The target is a DUF2188 domain-containing protein from Micrococcaceae.

Target sequence: MSTAPEQKAVKAYVFHVKPVEGEDEKKWDLHRIRTSKHEHFHTVQQAVAAAHEEAGTHAAHIVIHALDGHAYREYDLD

Starting binder: SKAEEAAEAILLKAFNQQVDVIAKRLLKKFGGNPSEEQVEYMVDIVLSQMIIANPGLEKFLVEEVGDRIVKKAIKRLLKELKAQQ

Here is the predicted structure of the unmutated complex.
């Protein structure tokens, strides 16, 4: 893996994938906790793939929420 | 703000009440000499579980407030890890 000189790994990658309303075709929100950044995707799978890409080689944890708002799946990537 | 301070107190109280269990989970998962990254990762997993239990708290875990909460939780968890070893 090549490293940029100024890059410092963010030490924790915990993501929530939640259904959202008001977005026509992008009904899934990806949010890394402790950030204000939200990204919307058409499918859960696309949101999870984006989380994997953001985490890179770092340990990551994914929480997927059901349509009723409760978490129904969570798992570690490493 | 008062809402931010209240959220911090709620999260840290709940974290501190279970810190002995959290420390055991961390040691079981990562061994007796966890890195700084592994400690913060466990803190964030636990805070994530608290958000699942009380979703209204999520908006308070951002930027400076979130960083302060995590720093305090890490400090408490490190103290507990030392006590258990």
């Amino acid at each position: 893996m090549s490293t940029a000189p100024e890059q410092k790994a963010v030490k924790a990658y915990v993501f929530h994938v939640k259904p959202v309303e008001g977005e026509d075709e992008k009904k899934w929100d990806l949010h890394r906790i402790r950030t204000s950044k939200h990204e919307h995707f058409h499918t859960v799978q696309q949101a999870v793939a984006a989380a994997h890409e953001e985490a890179g080689t770092h340990a990551a944890h994914i929480v997927i929420h059901a349509l009723d708002g409760h978490a129904y799946r969570e798992y570690d990537l490493d | 703000s008062k809402a931010e301070e209240a959220a911090e107190a709620i999260l840290l109280k709940a974290f501190n009440q279970q810190v002995d269990v959290i420390a055991k989970r961390l040691l079981k998962k990562f061994g007796g000499n966890p890195s700084e990254e592994q400690v913060e990762y466990m803190v964030d997993i636990v805070l994530s579980q608290m958000i699942i239990a009380n979703p209204g708290l999520e908006k308070f875990l951002v930027e400076e407030v979130g960083d302060r909460i995590v720093k305090k939780a890490i400090k408490r968890l490190l103290k507990e890890l030392k006590a258990q070893q």

All structures and binding outcomes described here are computed, not measured.

The first variant carries Phe30Tyr, in helix 1 of the binder, and the prediction is that binding is up. Neither ring makes a lasting contact with the target, so the contacts do not explain why the added hydroxyl helps. This variant becomes the reference, the best design so far.

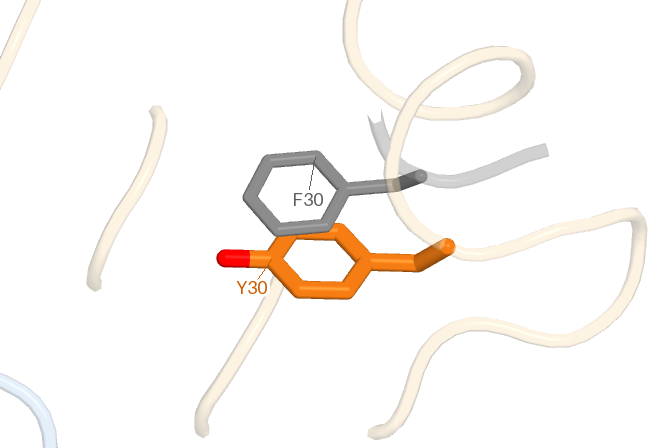
Phe30Tyr, with the old side chain gray and the new one orange; target residues, blue in close-ups, are too distant to appear here. These views use one predicted model apiece and draw its polar contacts as dashes; the text follows the consensus of the predictions, so the two can differ.

Computed for Glu37His/Glu40Trp/Asp44Gln, all in helix 2: much weaker binding to the target. In the reference, Glu37 hydrogen-bonds to target His58, while Glu40 and Asp44 both form salt bridges with target Arg34. With all three carboxylates gone, the binder cannot be placed reliably. Lost charge pairing is a plausible cause, though no single substitution can be blamed. The reference stands.

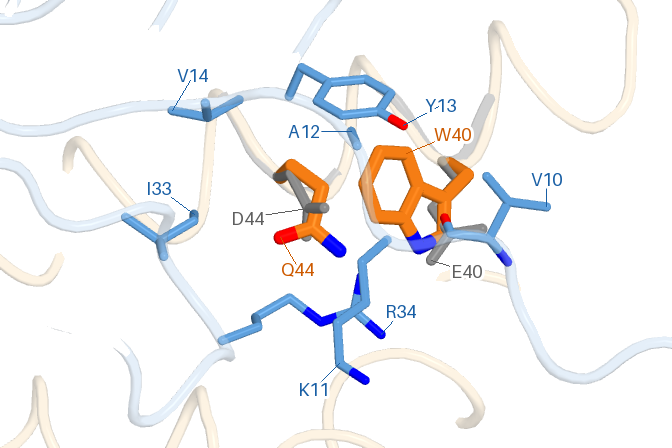
Glu40Trp/Asp44Gln, superimposed on the reference pose near target Val10, Ala12 and Arg34.

For this binder, Gln49Arg in helix 2 is predicted to hinder binding. A hydrogen bond to target Glu74 becomes a salt bridge, but binder Ile52 loses its contact with target Val63. The new charge pair may not repay the lost nonpolar packing, and Gln49 is retained.

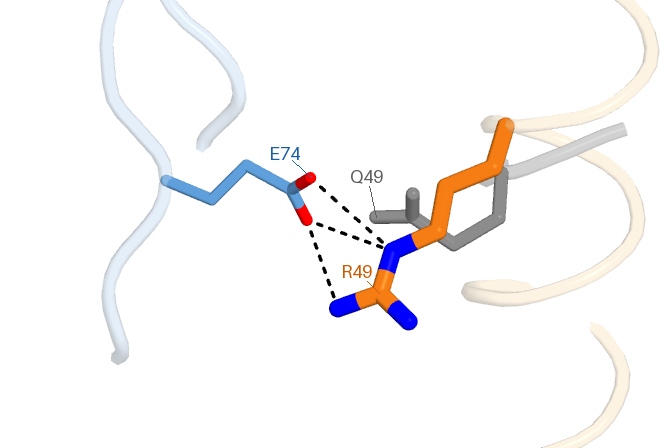
Gln49Arg beside target Glu74.

Introduced into the binder, Glu40Trp/Ile52Trp/Val62Ser gives a predicted affinity that is severely compromised. In the reference, Glu40 pairs with target Arg34, Ile52 in helix 2 rests against target His16, Val63 and Ala71, and the loop residue Val62 lies against target Arg34 and Thr35. The variant yields no dependable complex. Crowding by the indoles, the lost charge or the polar serine could each contribute, and none is kept.

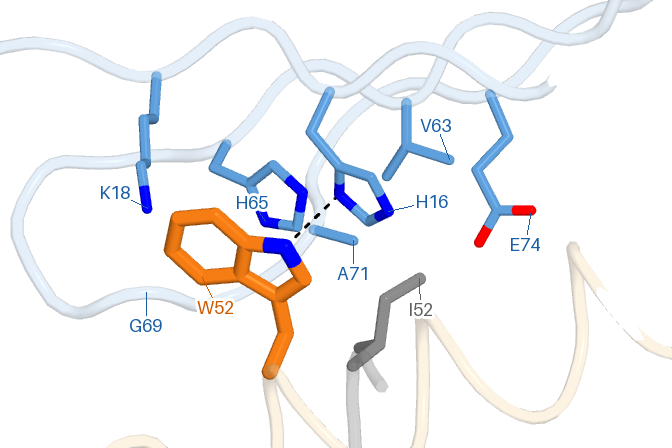
Ile52Trp among target His16, Val63, His65 and Ala71.

The prediction for Leu61Lys, in helix 3, is that binding is sharply down. Leu61 only grazes target Arg34, and the lysine finds no stable partner, yet the whole binder shifts. Its Lys29, Glu37 and Tyr41 lose contacts with target Asp76, His58 and Ala59, respectively, and its Lys71 comes close to the like-charged Arg34. The leucine may therefore help seat the binder, and it stays.

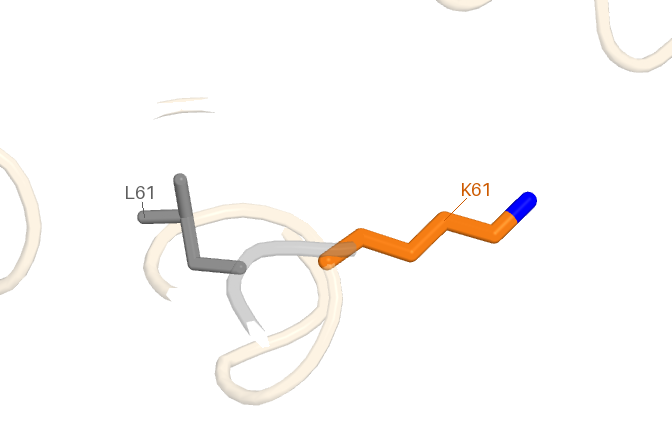
Leu61Lys, with the reference superimposed on the new pose and no target residue near enough to show.

Computed for Asp67Glu, in helix 4: far weaker binding to the target. Asp67 forms salt bridges with target Lys11 and Arg34, whereas the glutamate variant has no trustworthy binding mode. Since the charge is unchanged, the likely difficulty is geometric: one extra methylene repositions the carboxylate. The reference keeps Asp67.

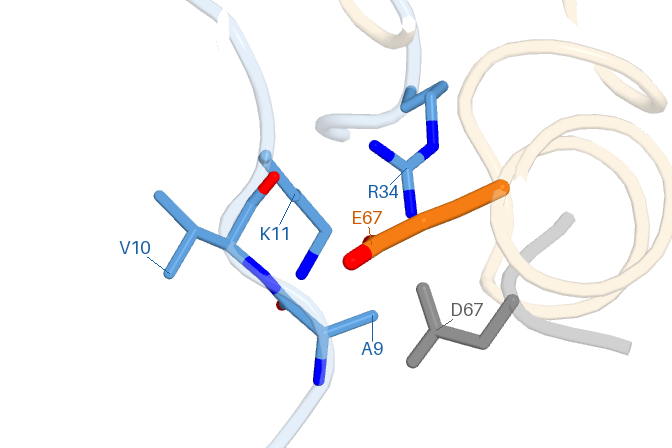
Asp67Glu, superimposed on the reference pose near target Lys11 and Arg34.

For this binder, Val62Met is expected to hinder binding greatly. The compact, branched valine fits against target Arg34 and Thr35, and with methionine the model settles on no clear arrangement. Both residues are nonpolar, which suggests that shape matters at this loop position. The substitution is discarded.

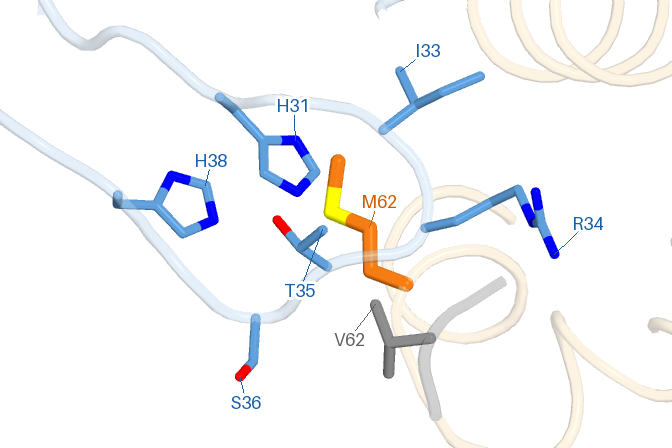
Val62Met, superimposed on the reference pose near target Ile33, Arg34 and Thr35.

Introduced alone, Glu37His gives a modelled affinity that is badly compromised. The hydrogen bond to target His58 is lost, and the histidine instead lies against target Val10 and hydrogen-bonds to its backbone. Meanwhile, binder Tyr41 and Asp44 lose their packing with target Val14 and Ala12, respectively. The new contact appears to come at the expense of the fit further along helix 2, so Glu37 remains.

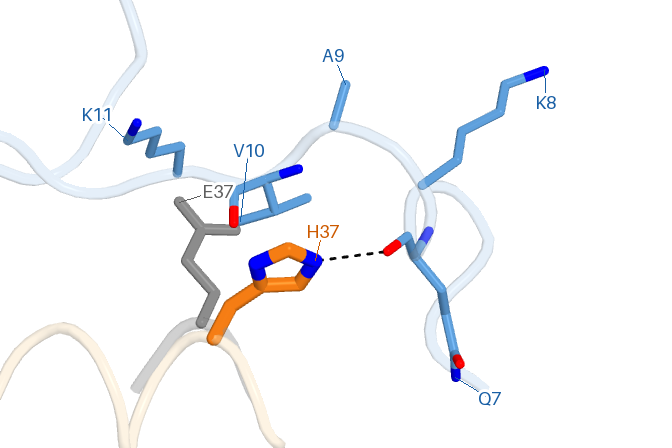
Glu37His near target Ala9, Val10 and Lys11, with the reference superimposed on the new pose.

For Asp20Glu/Val62Leu/Asp67Lys, predicted binding is steeply down. Asp20, in helix 1, has no regular target partner, but Val62 and Asp67 both engage target Arg34, and the variant cannot be positioned with confidence. Lys67 could repel target Lys11 and Arg34, and leucine may fit poorly in the loop, but these effects cannot be separated. The reference is unchanged.

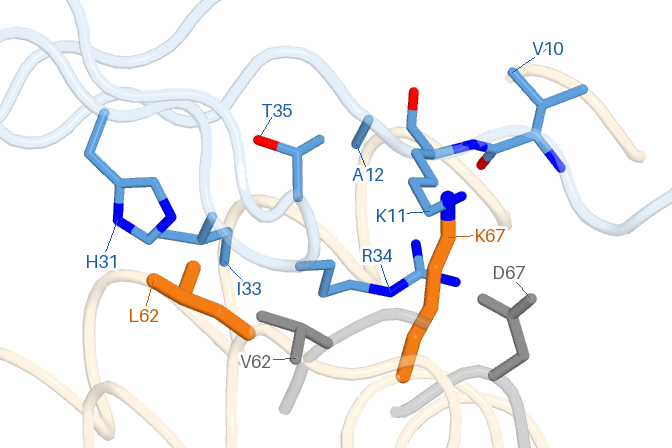
Val62Leu/Asp67Lys, superimposed on the reference pose near target Lys11, Arg34 and Thr35.

Computed for Asp44Leu: much weaker binding to the target. From helix 2, Asp44 pairs with target Arg34, hydrogen-bonds to the backbone of target Ala12, and nestles among Ala12, Val14 and Ile33. Leucine could offer packing but neither polar interaction, which probably explains why no reliable complex emerges. It is not carried forward.

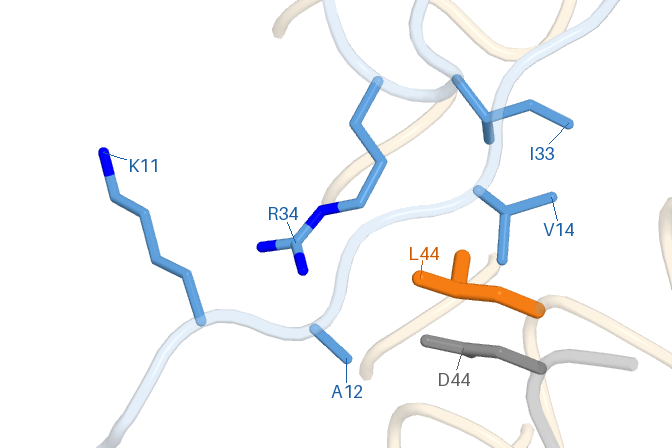
Asp44Leu among target Ala12, Val14, Ile33 and Arg34.

For this binder, Tyr41Phe in helix 2 is predicted to help binding. Removing the hydroxyl eliminates hydrogen bonds to target Asp76 and to the backbone of target Ala60 and His61. Contact with target Ala12 also goes, but the ring still sits against Val14, Ala59, Ala60 and His61. Burying a hydroxyl means stripping away its water, and those bonds perhaps did not cover the cost. This variant becomes the reference, carrying Phe30Tyr/Tyr41Phe.

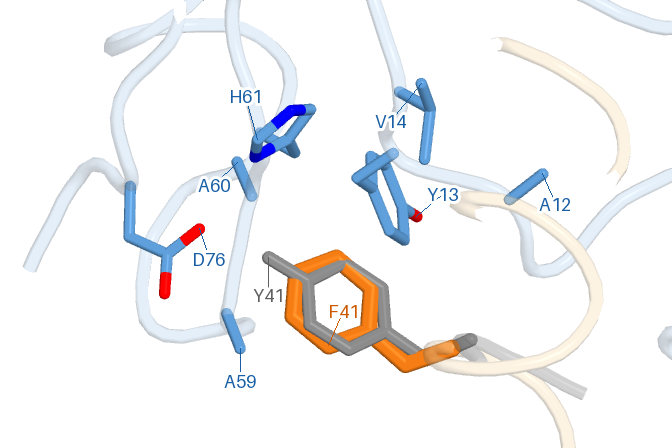
Tyr41Phe beside target Val14, Ala59, Ala60, His61 and Asp76.

Introduced into helix 2, Ser48Tyr gives an expected affinity that is greatly compromised. The small serine hydrogen-bonds to target His16, while the tyrosine variant finds no convincing placement. Tyrosine also bears a hydroxyl, but its ring is probably too bulky where the helix runs close to the target strand. Ser48 is kept.

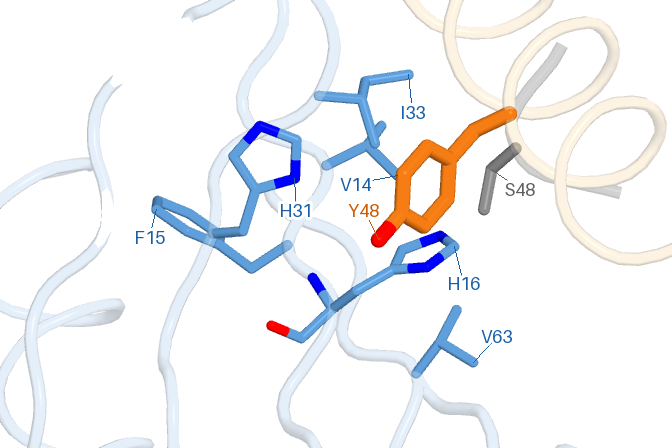
Ser48Tyr, superimposed on the reference pose near target Val14, His16 and Ile33.

The prediction for Gly32Ser/Phe41Ala/Asp67Lys is that binding is far down. Gly32 lies in a binder loop with no persistent target contact. However, Phe41Ala removes the ring that covers target Val14 and Ala59 to His61, and Asp67Lys reverses a charge paired with target Arg34. Either could account for the lack of a well-defined complex, though neither is tested alone. The reference stands.

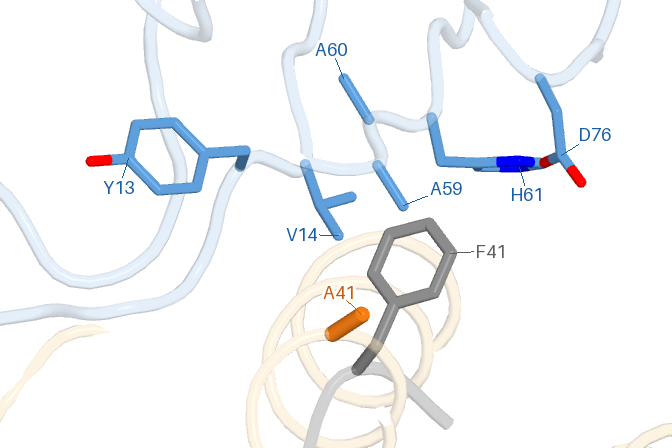
Phe41Ala, superimposed on the reference pose near target Val14, Ala59, Ala60 and His61.

Computed for Asp44Glu/Ile45Lys/Ile52Thr, all in helix 2: tighter binding to the target. Glu44 gives up packing with target Ala12 and Ile33 but preserves the salt bridge to Arg34. Lys45 lies against target His61, as the isoleucine did, and adds a salt bridge to target Asp76. Thr52 touches target His65 in place of His16, Val63 and Ala71.

The surrounding contacts also change. Binder Glu40 trades its salt bridge with target Arg34 for a hydrogen bond to the Ala12 backbone, and binder Phe41 and Ser48 gain packing with target Asp76 and Val14, respectively. Binder Lys29 releases target Asp76, and Glu37 releases target His58. Lysine plausibly suits position 45 by combining a nonpolar stem with a charged tip, but the credit belongs to the three substitutions together. All enter the reference.

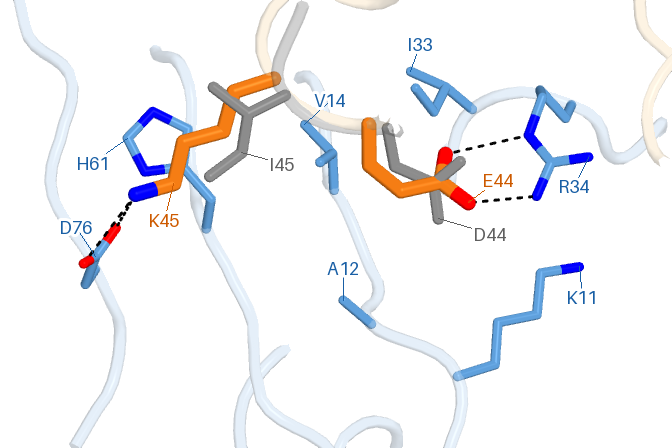
Asp44Glu/Ile45Lys with target Arg34, His61 and Asp76.

For this binder, Val62Ser is predicted to hinder binding severely. Val62 rests against target Arg34 in the reference, and with serine no credible binding mode remains. As both a smaller polar residue and the longer methionine fare poorly, this position seems to need valine's combination of size and nonpolar character. Val62 stays.

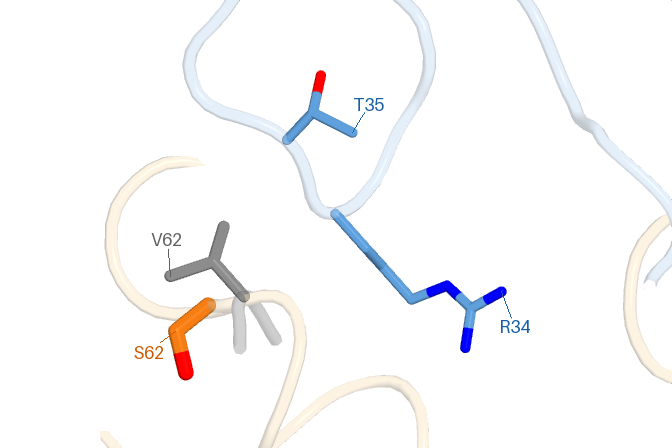
Val62Ser beside target Arg34 and Thr35.

Introduced into the binder, Leu47Tyr/Glu58Tyr/Gly66Asp gives a computed affinity that is heavily compromised. Leu47 in helix 2 and Gly66 in helix 4 only brush target Arg34, while Glu58 in helix 3 hydrogen-bonds to target His31 and the Arg34 backbone. The variant cannot be placed reliably, perhaps because those bonds are lost or the larger side chains crowd the arginine. None of the three is adopted.

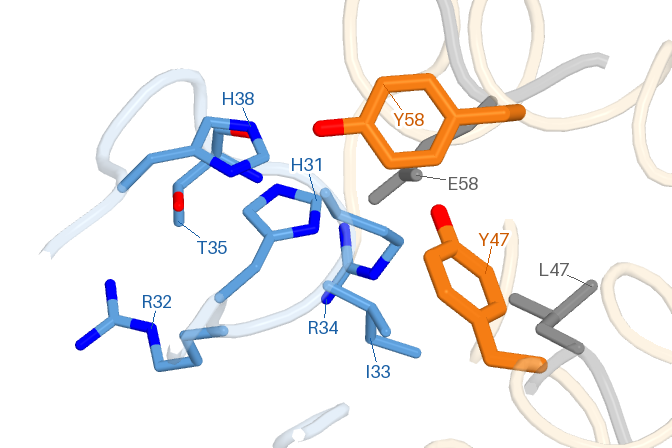
Leu47Tyr/Glu58Tyr, superimposed on the reference pose near target His31, Ile33 and Arg34.

The best design overall carries Phe30Tyr/Tyr41Phe/Asp44Glu/Ile45Lys/Ile52Thr. It is predicted to bind far better than the starting binder, and its interface is modelled with confidence.

Final binder: SKAEEAAEAILLKAFNQQVDVIAKRLLKKYGGNPSEEQVEFMVEKVLSQMITANPGLEKFLVEEVGDRIVKKAIKRLLKELKAQQ

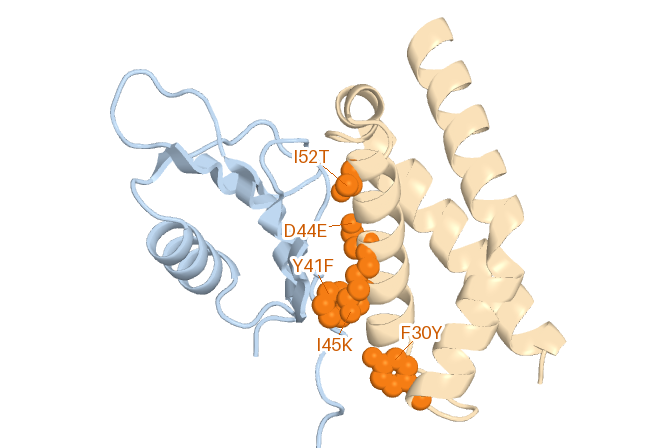
The final complex, with the target pale blue, the binder pale orange and the substituted side chains as orange spheres.

Against this target, the predictions favor a binder that surrounds target Arg34 with acidic and nonpolar side chains: a carboxylate at binder position 44, a short aspartate at 67 that also reaches target Lys11, leucine at 61 and valine at 62. Along helix 2, they favor phenylalanine at 41 against target Ala59 to His61, and a small hydrogen-bonding residue at 48 beside target His16. Lys45, spanning target His61 and Asp76, and Thr52, against target His65, are supported as a set with Glu44. Binder Glu40, Ile51 and Glu58 complete the interface, meeting target Ala12, His16 and Ile33, and His31 and Arg34, respectively.

The predictions disfavor removing the charge at binder position 44, lengthening the acid at 67, adding bulk at 48, replacing Val62 or placing lysine at 61. They also disfavor histidine at 37 and arginine at 49, where a new contact comes with a loss of packing nearby.